# Designing a nanobody against a Methylobacterium DUF6894 domain-containing protein

Target, a DUF6894 domain-containing protein from Methylobacterium: MPRYYFDVQNGDMVCDDRGTECPDLNGVKRHMKELIASLIWNTIQSHRDQLVCRILVRDQNGNVIYMSAVSYNGAWVDFSTRAA

Starting nanobody, numbered sequentially along the chain: QVQLAETGGGLVQPGGARTLSCAASESIQYILRMGWYRQAPGKPRELVAEIGRKGRTNYGDSLKGRFTISRDNAANTVNLQMNNLAPEDTALYYCNAELIDFVGRLDYWGQGTQVTVSS

The two are predicted to dock like this:
């Protein structure tokens, strides 16, 4: 079964050394959804309002075959704040 | 920080069965992957079984059929059923949880539980 590697980039690249066996490209997308769900949950649990990263999927030859970008940016708004 | 607590180890007769359980301090619904690894003296640590959030499983070579990994979201545990145990299955069994967050990939390990199959 082909193995794919899901690297996370948020400025620096954190390489996936373990990889995940996926039977086909639909399997790659399914694992991507699981990874995104875990990433978002753990960000929320850390009480962070800022998340900007990319997830790059590499095949066994090192070719990037799929990418997803994740962004969450929250901020409190004060009515009295003037626009720059 | 995820804390992992293994239970279920001990001495077992050849051909016997045993269930290992791993309790997690955080909800396992949002852990990317959990699994069991084992290490016998003088050998490298090896994968026994792993299970993803949606229940997809993977097993170490030649262990599928004898060993079954499952998850129990209500009990917040991941369990390893081991059947037809042999002396070569004697090892320290570790629970692992793989998380992913904005910092990167994080692995958490339990202290391990010894399974000894008598000759």

Every structure and outcome here came from computational prediction, and none was measured in an assay.

## Trial 1

With p.Tyr30Glu and p.Leu32Asp in CDR1 and p.Phe102Val in CDR3, the design ranked worse than its parent, the starting nanobody. It could not be placed reliably on the target. In the parent, Tyr30 lay against the target's Trp41, Leu32 against Glu34 and Leu35, and Phe102 against Ser46 and Arg48. New acids facing the helix that carries Glu34 may have been unwelcome, but no substitution was tested alone.

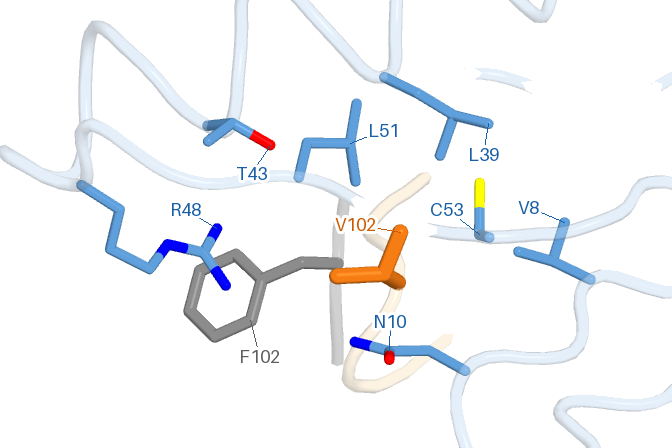
p.Phe102Val near target Asn10, Arg48 and Leu51, with the old side chain gray, the new one orange and target residues blue. These views use one predicted model apiece and draw its polar contacts as dashes; the text goes by what most predictions agree on, which may be fewer bonds.

## Trial 2

Combining p.Lys54Ile in CDR2 with p.Ile100Tyr in CDR3 was predicted to be harmless, with no gain, and the parent stayed. Ile54 rested on the target's Glu34 as lysine had. Tyr100 kept isoleucine's contacts with the hydrophobic patch of Val8, Leu35 and Leu39. It also hydrogen-bonded to the target's Phe6 backbone, but the binder's Arg105 lost that same bond, perhaps making an even trade.

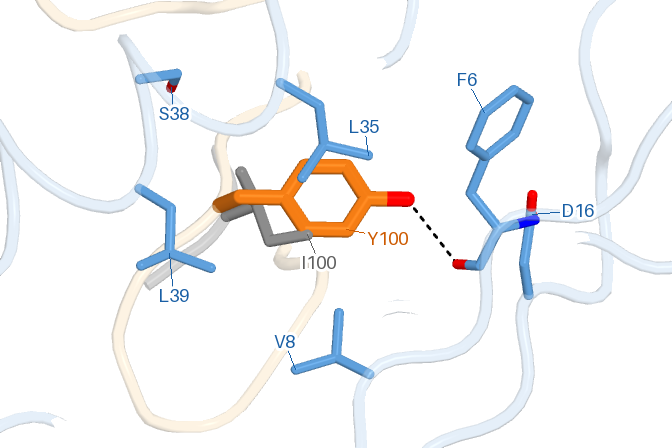
p.Ile100Tyr among target Phe6, Val8, Leu35 and Leu39.

## Trial 3

The CDR3 pair p.Gly104Trp and p.Arg105Gln underperformed in silico. No dependable binding geometry emerged. Gly104 had only grazed the target's Val14, whereas Arg105 had formed a salt bridge with Asp16 and reached the Phe6 backbone. Either the shorter reach of glutamine or the bulk of tryptophan could have been responsible.

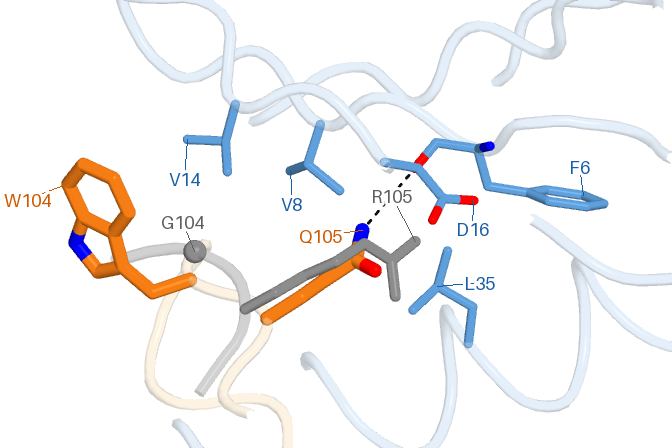
p.Arg105Gln and p.Gly104Trp near target Phe6, Val14 and Asp16.

## Trial 4

A design carrying p.Arg33Leu, p.Arg53Val and p.Arg105Asn scored below the parent. Its position on the target was again uncertain. Each CDR gave up an arginine: Arg33 had hydrogen-bonded to the target's Gly19 backbone and Thr20, while Arg53 and Arg105 had paired with Glu34 and Asp16. Removing so many polar anchors together probably cost too much.

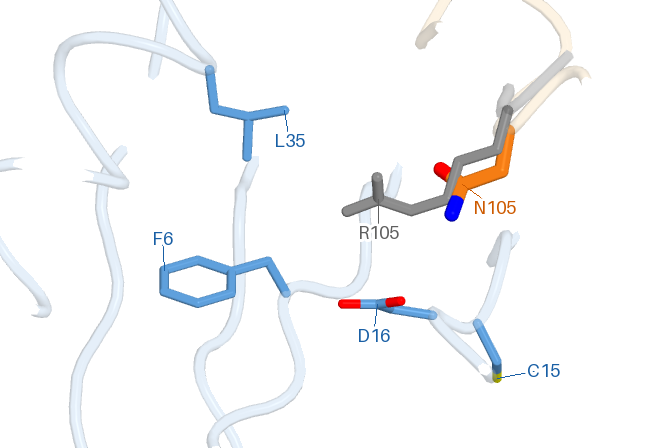
p.Arg105Asn beside target Phe6, Cys15, Asp16 and Leu35.

## Trial 5

The CDR2 substitutions p.Arg53Tyr and p.Lys54Arg left the ranking about level, so neither was kept. Tyr53 lost the salt bridge to the target's Glu34 but covered Glu34 and Ala37, and Arg54 stayed against Glu34. The binder's Arg56 took over the salt bridge, which may have offset the loss.

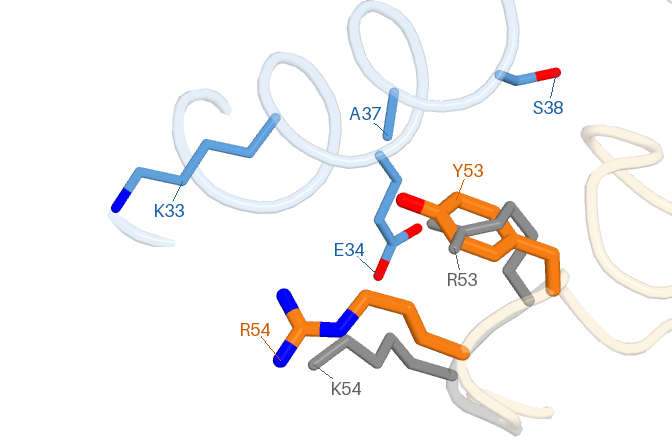
p.Arg53Tyr and p.Lys54Arg facing target Lys33, Glu34 and Ala37.

## Trial 6

With p.Glu98Gln, p.Gly104Ala and p.Arg105Tyr, all in CDR3, the modelled interface improved, and this design became the parent. Gln98 leaned on the target's Arg18 without glutamate's salt bridge, and Ala104 remained at the fringe of Val14. Tyr105 gave up the salt bridge to Asp16, kept the bond to the Phe6 backbone and packed against Cys15, Asp16 and Leu35. A ring tipped with a hydroxyl plausibly suited this partly hydrophobic site, though the gain belonged to the three together.

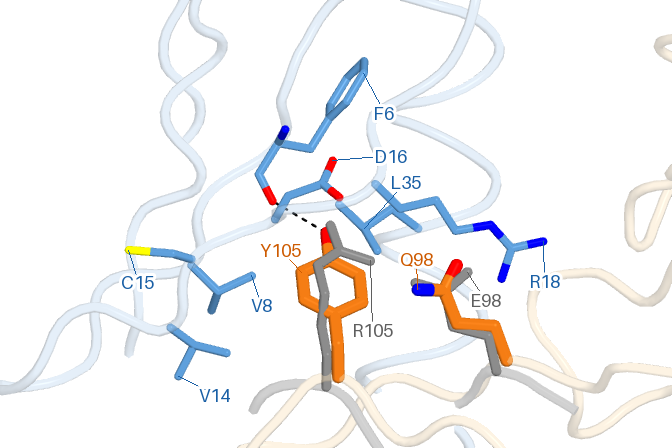
p.Arg105Tyr and p.Glu98Gln with target Phe6, Cys15, Asp16, Arg18 and Leu35.

## Trial 7

The CDR2 pair p.Arg53Ile and p.Arg56Ser outperformed the parent in silico and was carried forward. In that parent, Arg53 only brushed the target helix, and Arg56 sat against the target's like-charged Arg30. Ile53 packed against Glu34 and Ser38, and the backbone of binder residues 53 to 56 now hydrogen-bonded to Glu34. Less repulsion and smaller side chains probably let the loop settle around this glutamate.

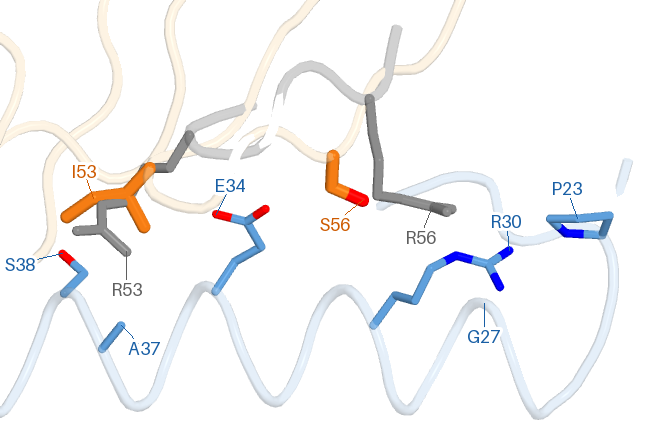
p.Arg53Ile and p.Arg56Ser near target Arg30, Glu34 and Ser38.

## Trial 8

On its own, p.Lys54Leu ranked better and was adopted. Leucine kept lysine's backbone bond to the target's Glu34 and its packing on Glu34 and Ala37, and added contact with Lys33. A neutral side chain likely lay more comfortably beside that positive residue. The gain came even though the binder's Arg33 lost its bond to the target's Gly19, and Ile53 its backbone bond to Glu34.

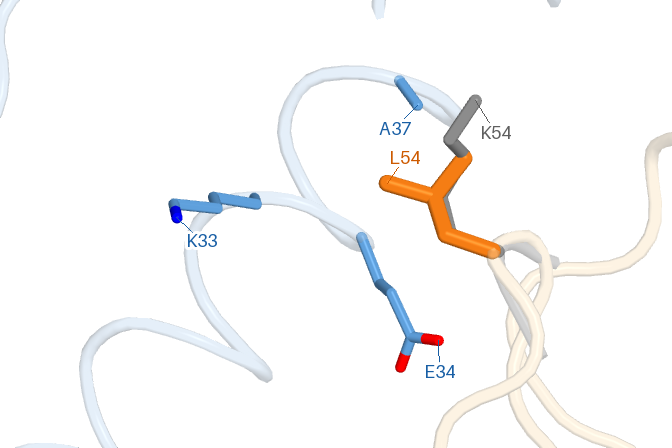
p.Lys54Leu against target Lys33, Glu34 and Ala37.

## Trial 9

Together, p.Leu32Phe and p.Gln98Glu scored level with the parent, which was retained. Phe32 extended leucine's footprint on the target's Glu34, Leu35 and Ser38 to His31. Glu98 recovered the salt bridge with the target's Arg18 but also came near Asp16, so attraction and repulsion may have cancelled.

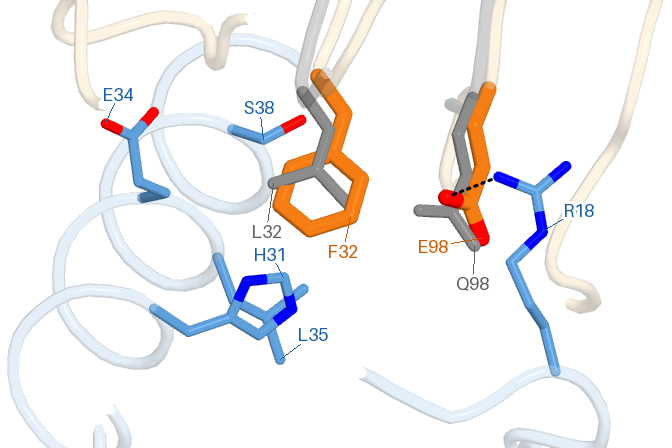
p.Leu32Phe and p.Gln98Glu with target Arg18, His31, Glu34 and Leu35.

## Trial 10

The set p.Leu32Trp, p.Gln98Trp and p.Ala104Leu was predicted to be harmful. Trp32 reached the target's Phe6 and the His31 backbone but left Ser38. Trp98 spread from Arg18 onto Asp16 and Gly19, while Leu104 hardly met Val14. Meanwhile the binder's Ile100 and Tyr105 both lost the target's Leu35, suggesting that the added bulk disturbed existing packing.

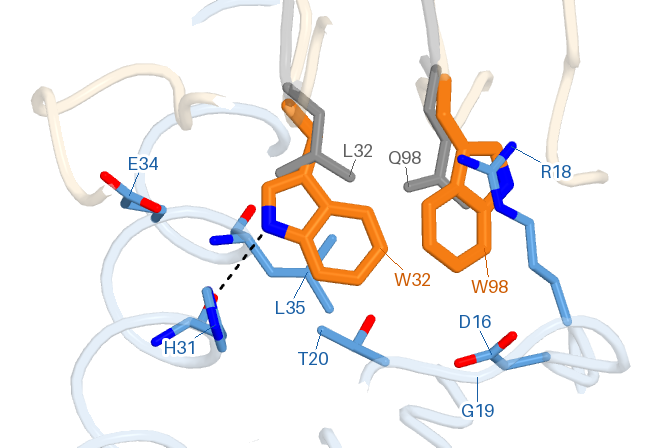
p.Leu32Trp and p.Gln98Trp near target Asp16, Arg18, His31 and Leu35.

## Trial 11

With p.Ile100Lys alone, the modelled interface deteriorated. Lysine kept the contacts with the target's Val8, Leu35 and Leu39 and the backbone bond to Asn42. It also touched Val14, which the binder's Tyr105 no longer did. The likely cost was a charge set among hydrophobic side chains, where uncharged tyrosine had been tolerated.

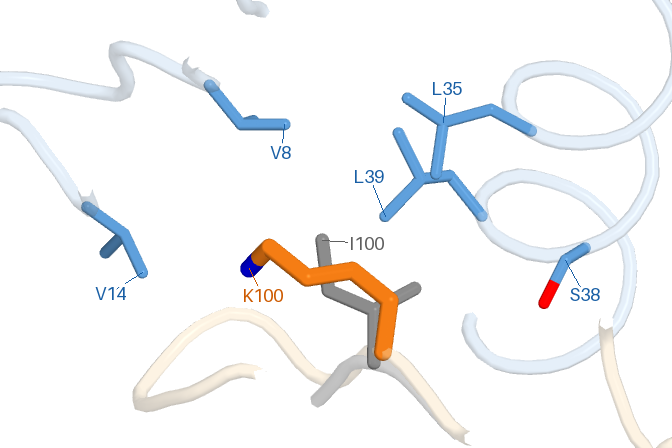
p.Ile100Lys among target Val8, Val14, Leu35 and Leu39.

## Trial 12

The combination of p.Tyr30Asp, p.Asp101Thr and p.Phe102Val scored above the parent and replaced it. Asp30 kept tyrosine's contact with the target's Trp41 and hydrogen-bonded to Ser38 through its backbone and to Asn42 through both backbone and side chain. Thr101, like the aspartate before it, made only glancing contact. Val102 touched Asn10 but gave up phenylalanine's bond to it and its packing on Asn42, Thr43, Arg48 and Leu51. The new bonds from CDR1 may have outweighed that loss, although nothing isolated their contribution.

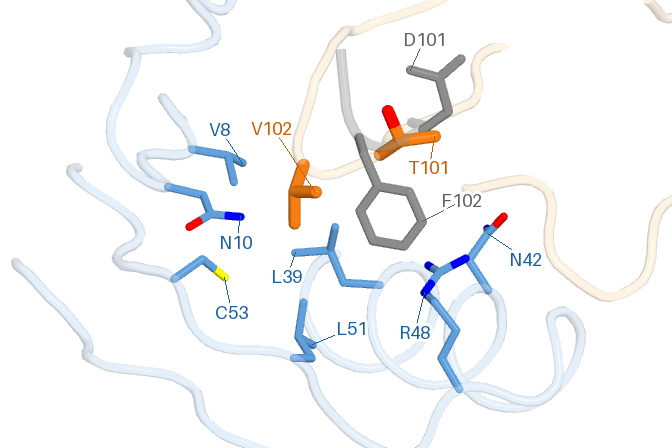
p.Phe102Val and p.Asp101Thr near target Asn10, Leu39, Asn42 and Arg48.

## Trial 13

Introducing p.Asp30Asn, p.Ile100Val and p.Tyr105Arg gave a design that ranked worse. Asn30 kept most of aspartate's contacts, apart from the backbone bond to the target's Asn42. The shorter Val100 gained such a bond and still touched Leu35, but lost Val8 and Leu39. Arg105 held the Phe6 bond and paired with Asp16 while losing Cys15. Thinner hydrophobic packing was a plausible cause.

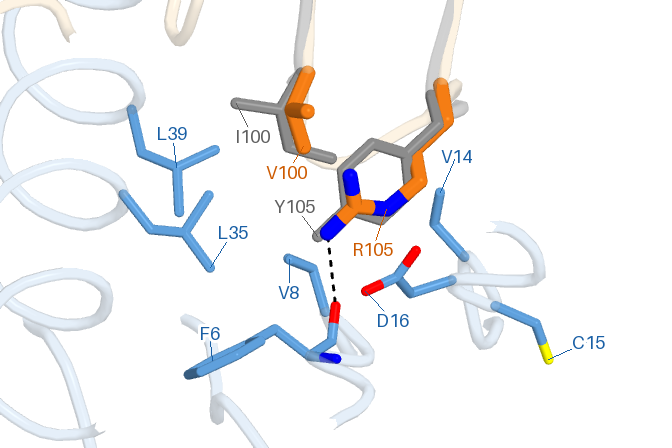
p.Tyr105Arg and p.Ile100Val with target Phe6, Val8, Asp16 and Leu39.

## Trial 14

In CDR2, p.Gly52Ser made no appreciable difference to the ranking and was not kept. Serine rested on the target's Glu34, which glycine had scarcely reached, and the binder's Ser56 gained a hydrogen bond to the same residue. Position 52 apparently had room for a side chain, though this small one brought no net benefit.

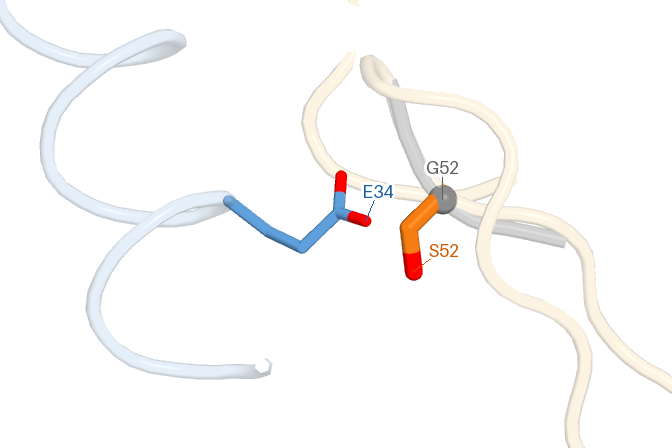
p.Gly52Ser beside target Glu34.

## Trial 15

The design with p.Gly55Pro scored far below the parent. Gly55 had hydrogen-bonded through its backbone to the target's Glu34, whereas Pro55 bonded to Arg30 instead. Proline has no amide hydrogen to offer a carboxylate and restricts the backbone, so it probably distorted the CDR2 turn. Farther away, the binder's Gln29 lost the target's Trp41, and Asp30 lost its bond to Ser38.

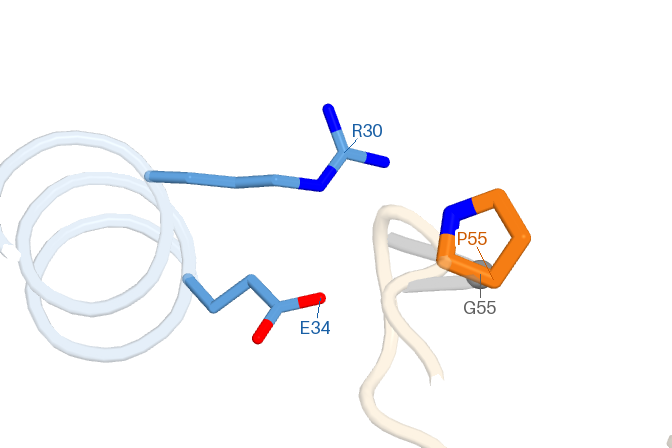
p.Gly55Pro near target Arg30 and Glu34.

## Trial 16

Taken together, p.Ile53Arg, p.Gln98Asp and p.Tyr105Arg underperformed in silico. Arg53 made a backbone bond to the target's Glu34, but its packing shifted from Glu34 and Ala37 toward Trp41, which the binder's Gln29 and Asp30 no longer packed against. Asp98, like glutamine, barely reached Arg18. Arg105 formed the Asp16 salt bridge but lost Phe6, Val14 and Cys15, again suggesting that this charge pair was a poor exchange for tyrosine.

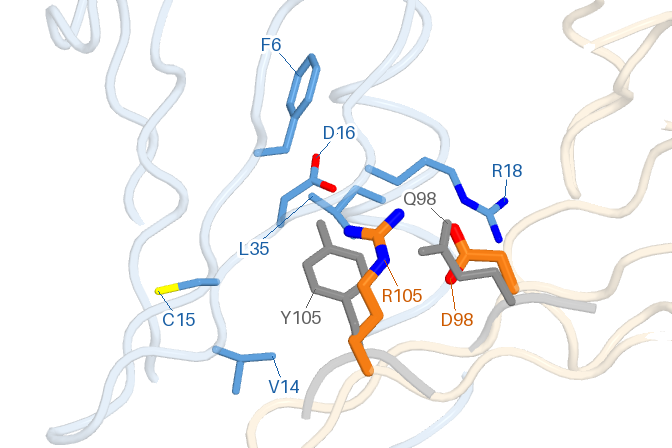
p.Tyr105Arg and p.Gln98Asp near target Phe6, Cys15, Asp16 and Arg18.

## Trial 17

The single substitution p.Tyr105Trp ranked far worse. Tryptophan lay against the target's Asp16 and Leu35, but lost tyrosine's hydrogen bond to the Phe6 backbone and its packing on Val14 and Cys15. Aromatic character was evidently not enough, and the site seemed to need tyrosine's narrower shape and terminal hydroxyl.

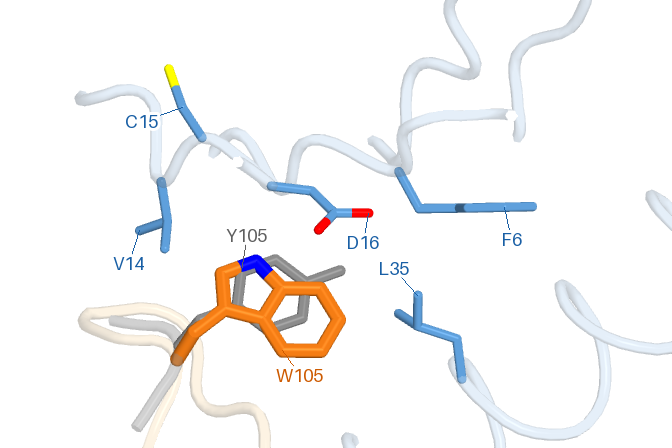
p.Tyr105Trp among target Phe6, Val14, Cys15, Asp16 and Leu35.

## Trial 18

Substitution p.Gly52Lys was predicted to be helpful and was kept. Where glycine had only skimmed the target's Glu34, lysine packed along Glu34 and His31 and hydrogen-bonded to His31. The binder's Ser56 left the target's Arg30 and swapped its backbone bond to Glu34 for a side-chain one. Length probably mattered, since serine at position 52 had not reached His31.

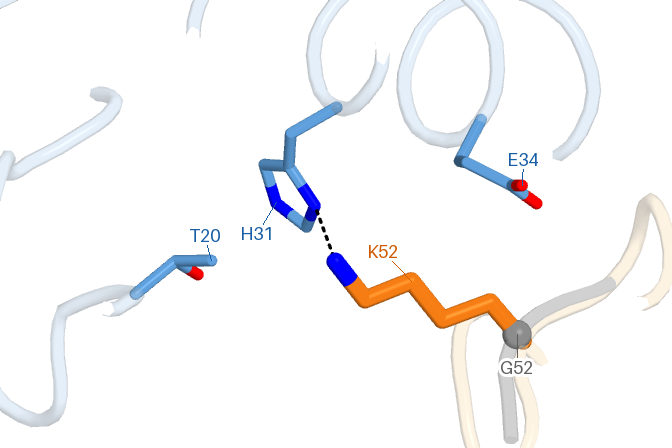
p.Gly52Lys with target Thr20, His31 and Glu34.

## The final design and what the target wants

The design from trial 18 was the overall best, ranking far better than the start with a confidently predicted interface. It carried p.Tyr30Asp, p.Gly52Lys, p.Arg53Ile, p.Lys54Leu, p.Arg56Ser, p.Glu98Gln, p.Asp101Thr, p.Phe102Val, p.Gly104Ala and p.Arg105Tyr.

Final sequence: QVQLAETGGGLVQPGGARTLSCAASESIQDILRMGWYRQAPGKPRELVAEIKILGSTNYGDSLKGRFTISRDNAANTVNLQMNNLAPEDTALYYCNAQLITVVAYLDYWGQGTQVTVSS

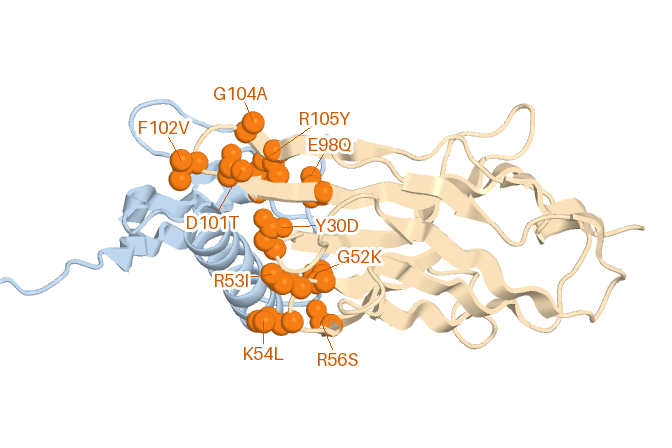
The final complex, with the target pale blue, the binder pale orange and side chains that differ from the start as orange spheres.

Along the target helix, the predictions favored a CDR2 that held Glu34 through backbone hydrogen bonds. That meant a long lysine at binder position 52 reaching the target's His31, aliphatic residues at 53 and 54, glycine at 55 and a small polar residue at 56. In CDR1, Leu32 covered the same helix, and Asp30 met the target's Ser38, Trp41 and Asn42.

In CDR3, they favored an uncharged residue at 100, large enough to span the target's Val8, Leu35 and Leu39, and tyrosine at 105 to reach the Phe6 backbone while covering Val14 to Asp16. The target's loop from Arg18 to Thr20 was held by polar partners, including the binder's Arg33, Gln98 and Asp107, though these were not tested singly.

The clearest things to avoid were proline at binder position 55, tryptophan at 105 and lysine at 100. Grouped substitutions also argued against paired tryptophans at 32 and 98, and against positive charge facing the target's Arg30. Overall, the predictions favored close packing and well-placed hydrogen bonds over additional salt bridges.